Side-chain preferences of a minibinder against a family 104 glycoside hydrolase

A tyrosine flanked by two glycines is the focus of this binding site on a glycoside hydrolase family 104 protein from Pseudomonadota. A 64-residue minibinder holds its ring between a helix and a long terminal loop. All structures and outcomes here come from computational prediction, and none from measurement.

Target sequence: MARLTGISRNMSAFLDMIAISELGVALIRESDDGYNVLVGSTAAKPLLFRSYATHPDVYNRALNSDAAGAYQFMARYWPYYRDRLGLADFGPVSQDRWAIEMIRECGAVAAIEAGRITQAIGLCKSRWASLPGAGYGQHEHTAGYLVAAYQGAGGVMA

Starting binder: DEEREEMRKEFKRLYRLARGLKEKLERNGKLSPDEAAARRAALAKLRKIKRDYFPFVMGLRIDV

Predicted starting complex, target first:
Amino acid sequence: MARLTGISRNMSAFLDMIAISELGVALIRESDDGYNVLVGSTAAKPLLFRSYATHPDVYNRALNSDAAGAYQFMARYWPYYRDRLGLADFGPVSQDRWAIEMIRECGAVAAIEAGRITQAIGLCKSRWASLPGAGYGQHEHTAGYLVAAYQGAGGVMA
Amino acid sequence: DEEREEMRKEFKRLYRLARGLKEKLERNGKLSPDEAAARRAALAKLRKIKRDYFPFVMGLRIDV
């Protein structure tokens, strides 16, 4: 699951929760912990990229998406976050750093550190469509399921 | 951000419409010409709304 060291237990668990929300536990198990997953993957039929040198930029026309990795990042934003964060590659640690920057942009860091995870989910739903309340008409997880995933990953609740 | 919220609601409406037509296509093997045109129009608008209002949302897919 999350591989960046030196972050809090709660932040690490929140990253794991997002990956579970976007990919599901089964697909995470059928891949390199989700980090090498292309959009359109299922556990039965994983679509996996081989190189962490860059975002793979593999467009799936049927889904109108080039999302990749544990947190389903889009190719369009790779140059921006690469340069802003000084990312050497698109490896697992780099993906964790990118996801944390997005969480910070959502204003959710304080809530996560305090264990207010329902609040943190609500703040992040603007950036991840699988989160409850995102409201695009596609599948969303329940808050209870995601809080359980966060706790199962070692996160502490307030 | 009232405009973005209005577009999110419109995206949701169009997504559900397109999903219903896809399900009908899968169930019946075909759509009427009007239904096929409605689905194509919905898909085109979904792509435009996503591009113009929600380009930064991870996990947003047009799989309908």
């Amino acid at each position: 699951m999350a591989r960046l060291t030196g972050i809090s237990r709660n932040m690490s668990a929140f990253l794991d929760m997002i990956a579970i929300s976007e990919l599901g536990v089964a697909l995470i198990r059928e891949s390199d912990d989700g980090y090498n997953v292309l959009v359109g993957s299922t556990a039965a039929k994983p679509l996996l990229f081989r190189s962490y040198a860059t975002h793979p930029d593999v467009y799936n026309r049927a889904l109108n998406s080039d999302a990749a990795g544990a947190y389903q990042f889009m190719a369009r934003y790779w140059p921006y976050y690469r340069d802003r964060l000084g990312l050497a590659d698109f490896g697992p640690v780099s993906q964790d750093r990118w996801a944390i920057e997005m969480i910070r942009e959502c204003g959710a860091v304080a809530a996560i550190e305090a264990g207010r995870i329902t609040q943190a989910i609500g703040l992040c739903k603007s950036r991840w469509a699988s989160l409850p309340g995102a409201g695009y008409g596609q599948h969303e997880h329940t808050a209870g399921y995601l809080v359980a995933a966060y706790q199962g990953a070692g996160g502490v609740m307030a | 951000d009232e405009e973005r919220e209005e577009m999110r609601k419109e995206f949701k409406r169009l997504y559900r419409l397109a999903r219903g037509l896809k399900e009908k296509l899968e169930r019946n093997g075909k759509l009427s010409p009007d239904e096929a045109a409605a689905r194509r129009a919905a898909l085109a608008k979904l792509r435009k709304i996503k591009r113009d209002y929600f380009p930064f949302v991870m996990g947003l897919r047009i799989d309908v």

The tyrosine, target Y136, is surrounded by R8, F11 and K12 from the binder's first helix and F54, V57 and L60 from its loop. Binder M58 enters a neighbouring pocket, while R47 and K50 on the second helix meet target N64. Each variant makes substitutions in the current lead, initially the starting binder, and replaces it only if predicted to improve on it.

F54M+M58L is expected to be a weaker binder. M54 still lies against target Y136, though without an aromatic ring. L58 keeps the backbone hydrogen bonds to target R127 and A129 but trades packing against Q72 and R127 for F73. Either change could loosen the fit.

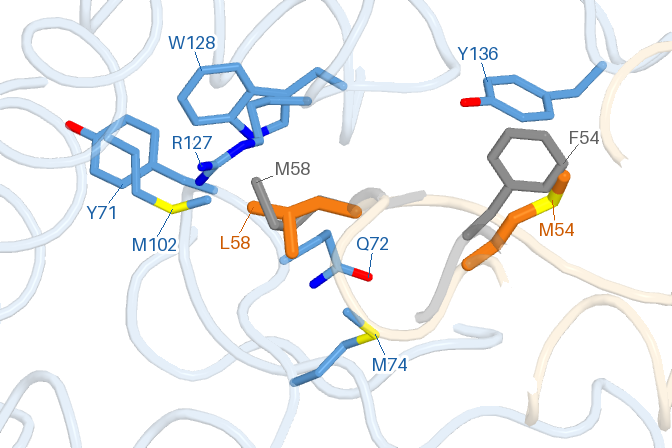
F54M and M58L near target Y136, M74 and W128, with old side chains gray, new ones orange and target residues blue. The close-ups each come from a single predicted structure, whose polar contacts are dashed; a bond that most other predictions lack is treated as absent in the text.

R19F+K50E is predicted to bind far more weakly, with no reliable placement on the target. In the current lead, R19 and K50 hydrogen-bond to target G137 and N64, respectively. Neither new side chain can donate such bonds, a plausible cause.

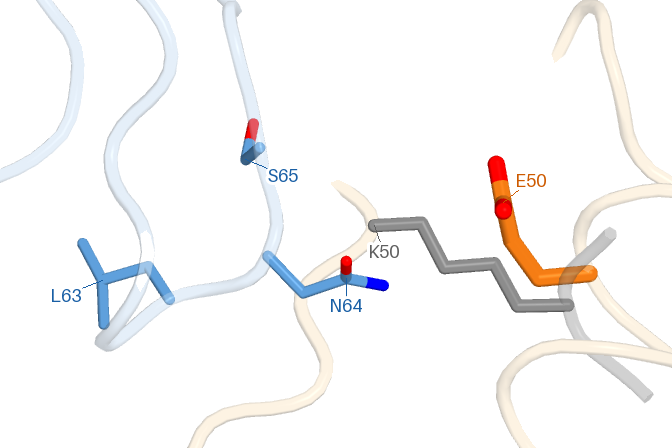
K50E beside target L63, N64 and S65.

A weaker binder is expected from K50R+F56L. R50 still reaches the backbone of target N64 but loses the bond to its side chain, while L56 retains contact with target Y77 and R127. The missing bond or the missing ring may be responsible.

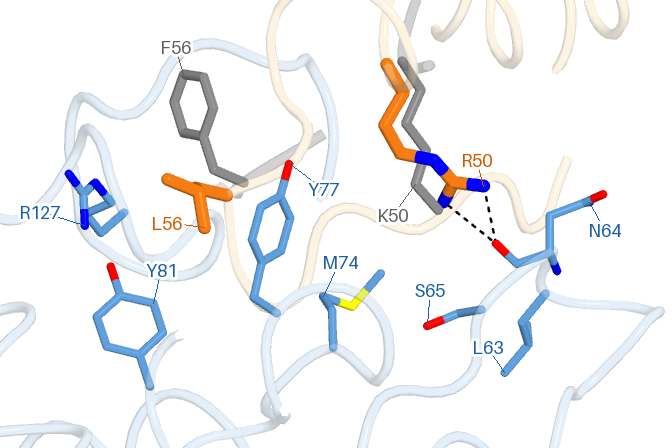
K50R and F56L with target N64, Y77 and R127.

Y15V+K50R+M58V gives a much weaker predicted binder whose position is uncertain. Y15 had rested against target G137 and Q138, and M58 had reached target M74, M102 and W128. Short, branched valine may suit either site poorly.

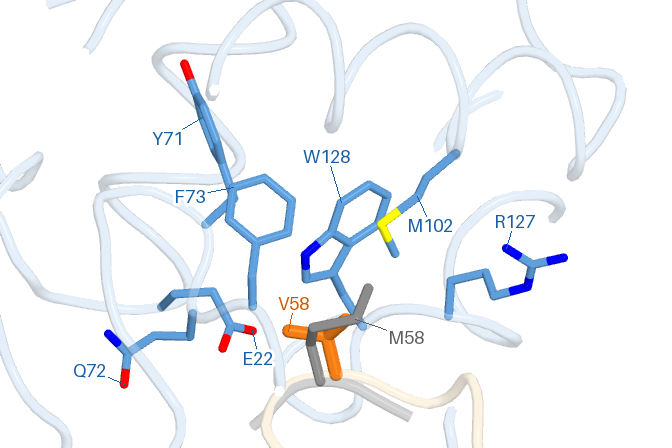
M58V among target Q72, M102 and W128.

With M58P+D63G, binding is expected to be far weaker, and no credible complex emerges. Proline lacks the amide hydrogen that position 58 probably needs to pair with the backbone of target R127 and A129. Glycine also removes the side chain that lay against target L63.

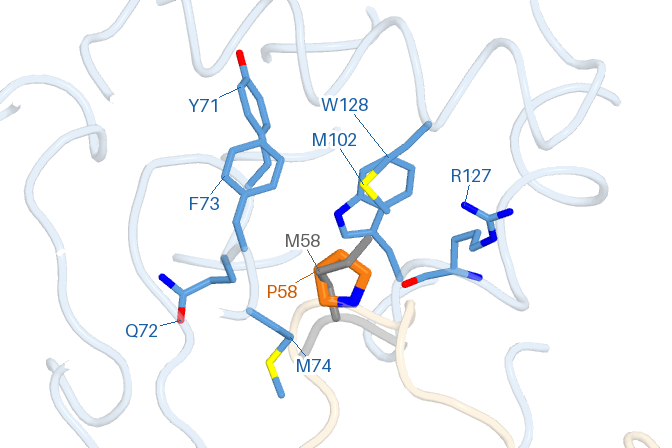
M58P near target M74, R127 and W128.

F56H+R61K is expected to be a stronger binder and becomes the current lead. Where F56 leaned on target Y77 and R127, H56 hydrogen-bonds to R127 through its backbone. K61 preserves the contacts with target V39 and Q138. A more polar ring may suit the arginine's surroundings, although neither substitution is tested alone.

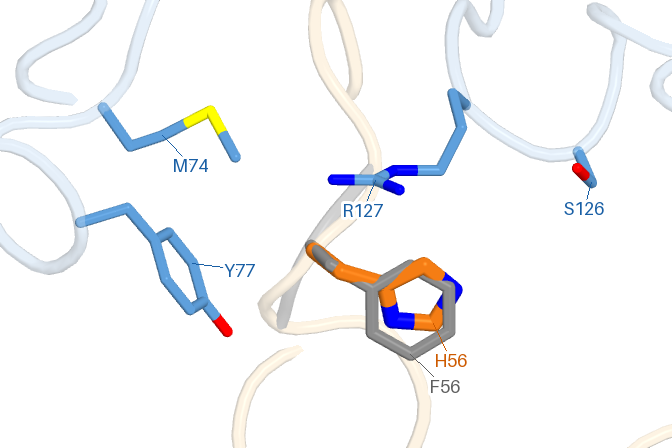
F56H beside target Y77 and R127.

Predicted binding weakens with Y15V+K61A. V15 touches target G137 but no longer Q138, and A61 loses target V39 while keeping its backbone bond. Contacts gained elsewhere in the binder loop apparently fail to compensate for the shorter side chains.

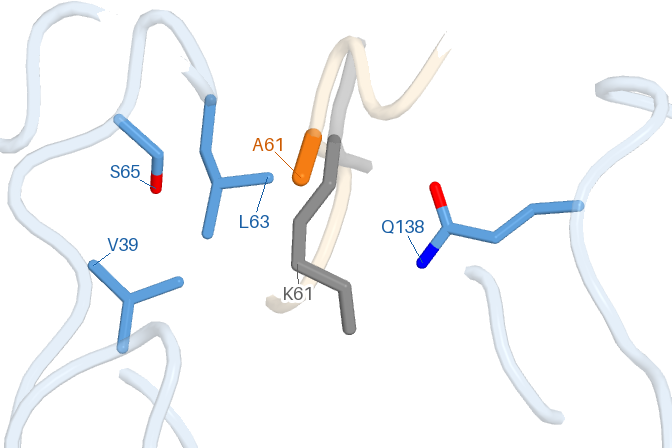
K61A with target V39, L63 and Q138.

M58Y+D63W is expected to be a far weaker binder and cannot be placed with confidence. A rigid tyrosine may not fit where methionine bends among target F73, M74, M102 and W128. Tryptophan also adds bulk where binder D63 only grazed target L63.

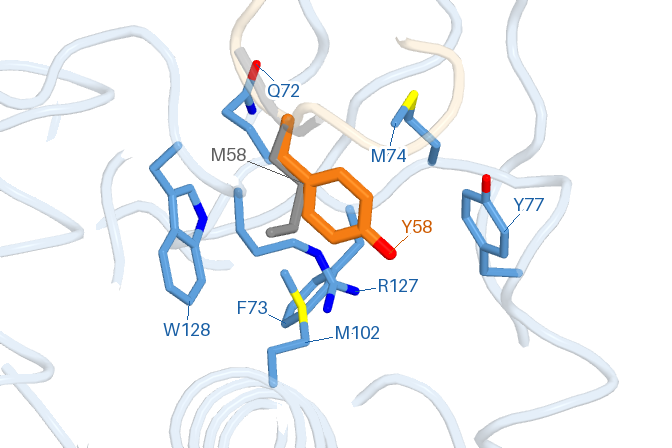
M58Y amid target F73, M74, M102 and W128.

For R47F+L60M, the prediction is much weaker binding, without a dependable structure. R47 had lain against target N64, a polar neighbour that may suit phenylalanine poorly. L60 had touched target A129 and Y136, where methionine would be more flexible.

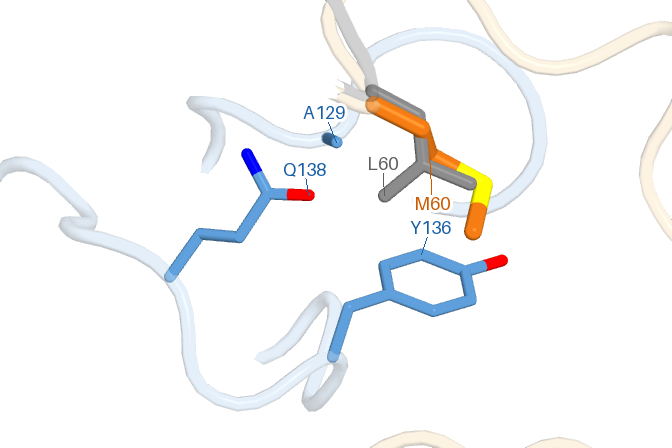
L60M near target A129, Y136 and Q138.

F11W+M58L yields a weaker expected binder. W11 adds a hydrogen bond to the backbone of target Y136, but L58 gives up packing against target Q72, F73 and R127, and binder L60 loses target A129. Both variants containing L58 fare worse, which casts suspicion on leucine without isolating it.

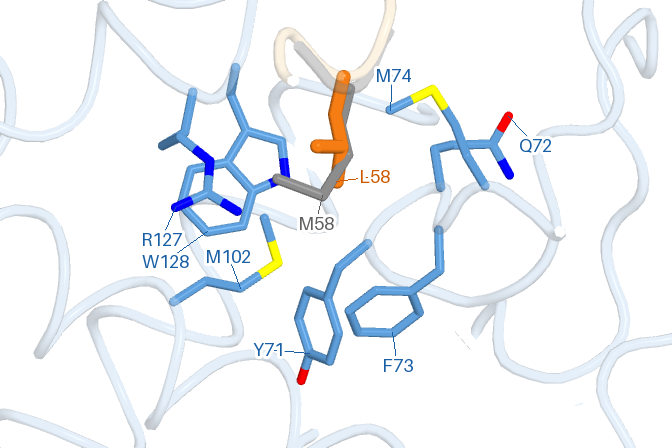
M58L among target M74, M102 and W128.

R47F+L60M+K61A is predicted to be a far weaker binder, with no settled orientation. Shortening K61, which reached target V39, does not rescue the pair of substitutions tried earlier.

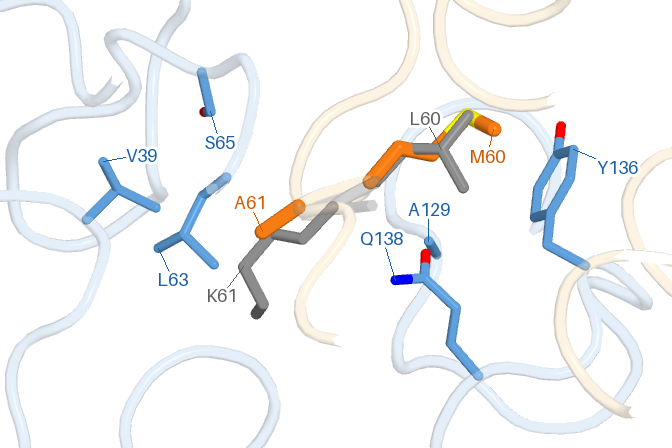
L60M and K61A with target V39, A129 and Y136.

A stronger binder is expected from P55V+M58A, and both substitutions are carried forward. V55 sits against target R76 and Y77, which proline only brushed. A58 surrenders most of the pocket contacts but retains target W128 and the backbone bonds to R127 and A129. Binder G59 gains a backbone bond to target Q72, and binder H56 now meets target Y77. The pair may let the loop settle better, making a filled pocket unnecessary.

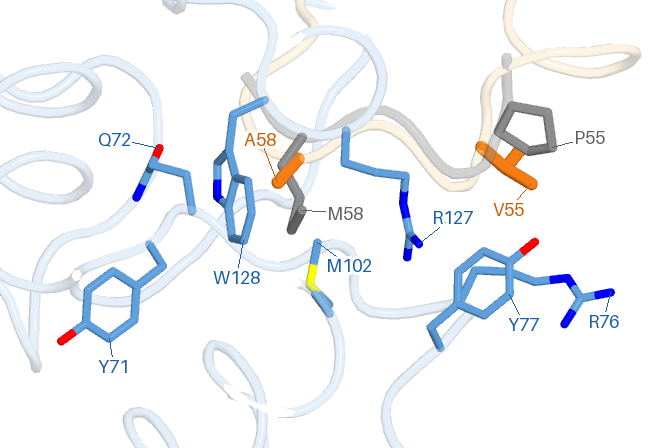
P55V and M58A near target R76, Y77 and W128.

K50I+F54I+A58H is expected to bind much more weakly and has no trustworthy binding geometry. The isoleucines remove the hydrogen-bond donor facing target N64 and the ring beside target Y136, while histidine brings polar bulk to the largely nonpolar pocket. Any of these could contribute.

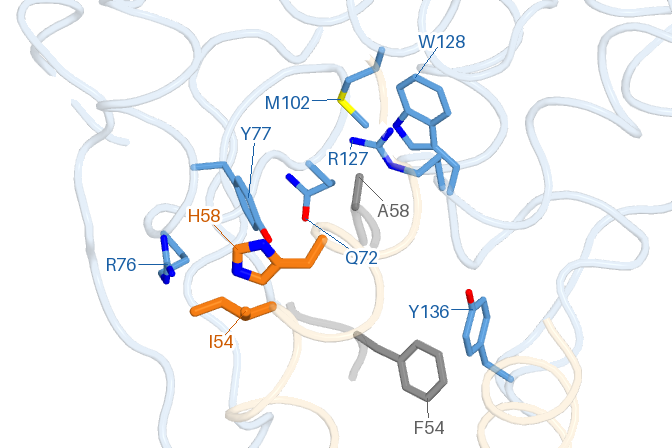
F54I and A58H, overlaid on the earlier design's pose, with target M102, W128 and Y136.

K9R+G59S makes a far weaker predicted binder. Position 9 has no lasting target contact before or after. S59 gains hydrogen bonds to target E22, A129 and S130 but loses glycine's backbone bond to Q72. The loop may need glycine's conformational freedom, and the added bonds may not repay the cost of burying polar groups.

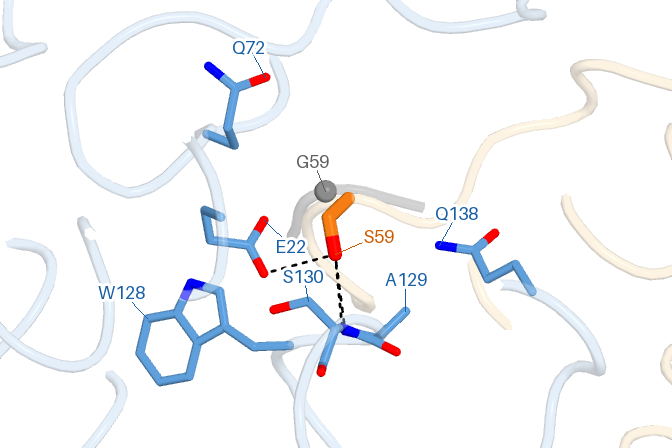
G59S beside target E22, Q72, A129 and S130.

Much weaker binding is expected of Y15S+A58W, for which the modelled complex is unreliable. Serine removes the ring that covered target G137 and Q138, and tryptophan may crowd the loop away from its backbone partners, target R127 and A129.

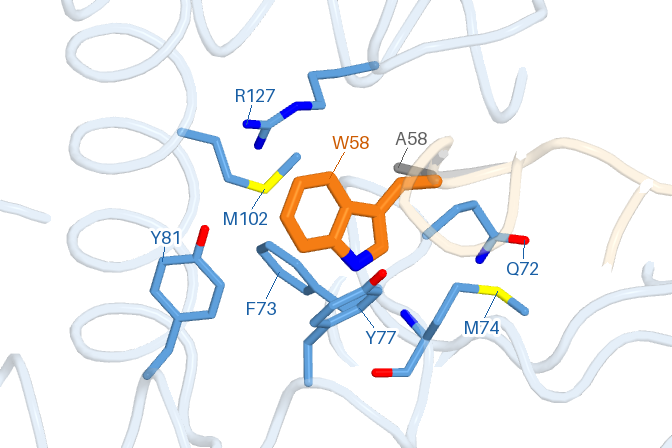
A58W among target M74, Y77, M102 and R127.

V55P+A58P is predicted to be a much weaker binder and finds no convincing fit. It gives up the valine against target R76 and Y77 and removes the amide hydrogen at binder position 58, probably disrupting backbone pairing.

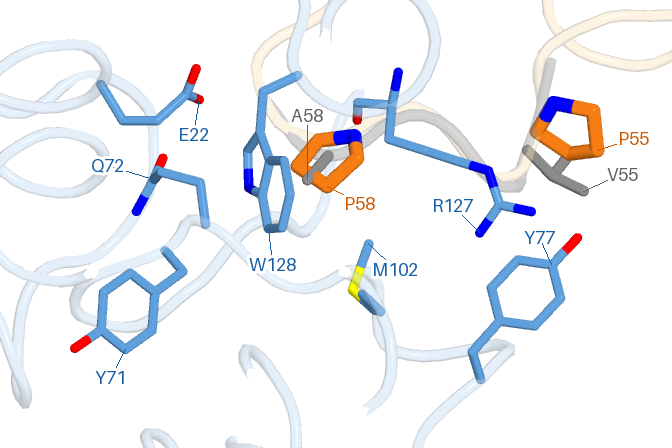
V55P and A58P with target Y77, R127 and W128.

M7K+K12Q+D63N is expected to be a far stronger binder and becomes the current lead. K7 has no persistent target contact, Q12 meets target G135 and Y136 as lysine did, and N63 still only skims target L63. The backbone of binder L60 gains a hydrogen bond to target S65, but the contacts do not explain so large a gain or single out a substitution.

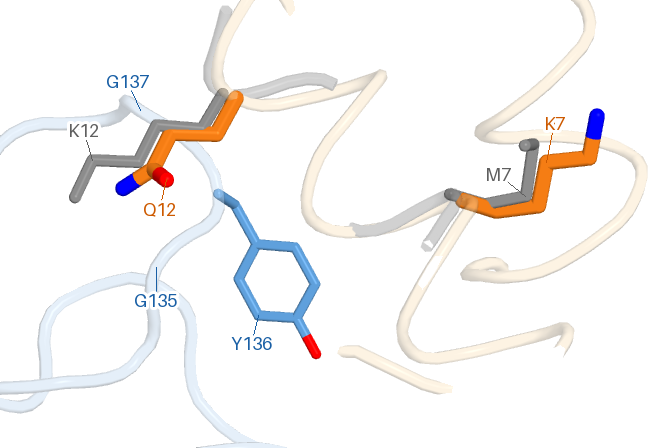
M7K and K12Q with target G135, Y136 and G137.

R8K+L60M lowers the predicted binding strength. K8 hydrogen-bonds to the backbone of target A134 instead of G135, while M60 keeps leucine's partners. Binder V57 gains contacts, but Q12, Y15 and H56 lose packing against target Y136, Q138 and R127, respectively, suggesting a shifted grip. Because a complex persists with M60, R47F is the likelier cause of the earlier losses, though the background differs.

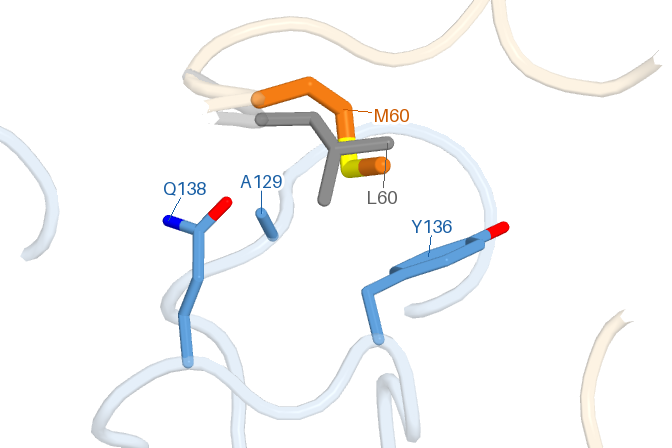
L60M beside target A129, Y136 and Q138.

A58Y+K61S+I62V is expected to be a far weaker binder, with no well-defined complex. Tyrosine may overfill the space beside target W128. The other substitutions shorten K61, which spanned target V39, L63 and Q138, and I62, which rested on target N64.

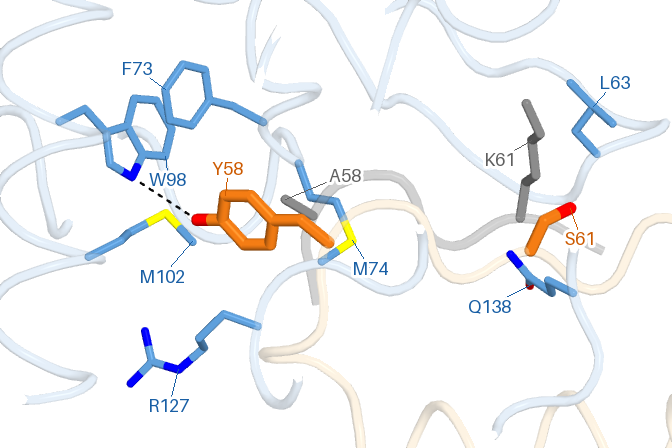
A58Y and K61S near target L63, M74, M102 and Q138.

The best design carries M7K+K12Q+P55V+F56H+M58A+R61K+D63N. Its interface is confidently modelled, and it is expected to be a far stronger binder than the starting design.

Final binder: DEEREEKRKEFQRLYRLARGLKEKLERNGKLSPDEAAARRAALAKLRKIKRDYFVHVAGLKINV

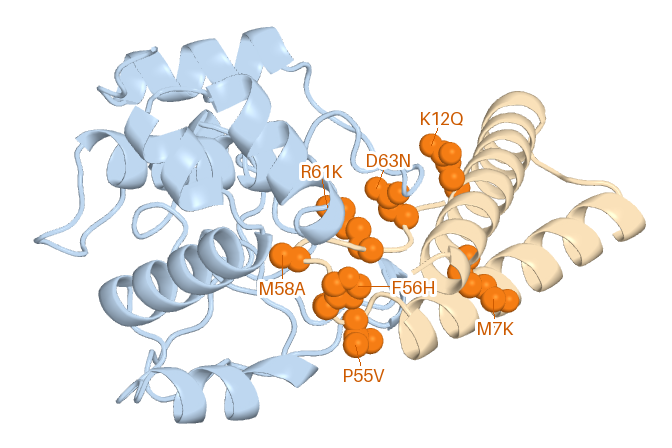
The final complex, with the target pale blue, the binder pale orange and side chains that differ from the start as orange spheres.

The predictions favor a binder that encloses target Y136 with hydrophobic side chains, here F11, F54, V57 and L60. Around them, binder R8 and R19 donate hydrogen bonds to the flanking glycines, Q12 lies along target G135 and Y136, and Y15 covers target G137 and Q138. At target N64, the preference is for the long, charged R47 and K50 of the binder. Most of these preferences are inferred from combined substitutions.

The binder loop carries much of the remaining interface through its backbone, bonding to target L63, S65, Q72, R127, A129 and Q138. The favored loop has valine at 55, histidine at 56, a small alanine at 58, glycine at 59, a long lysine at 61 and isoleucine at 62. The predictions argue against proline, branched or aromatic residues at 58, serine at 59, and short side chains at 15 or 61. On this target, leaving the backbone free to pair appears to matter more than filling the pocket.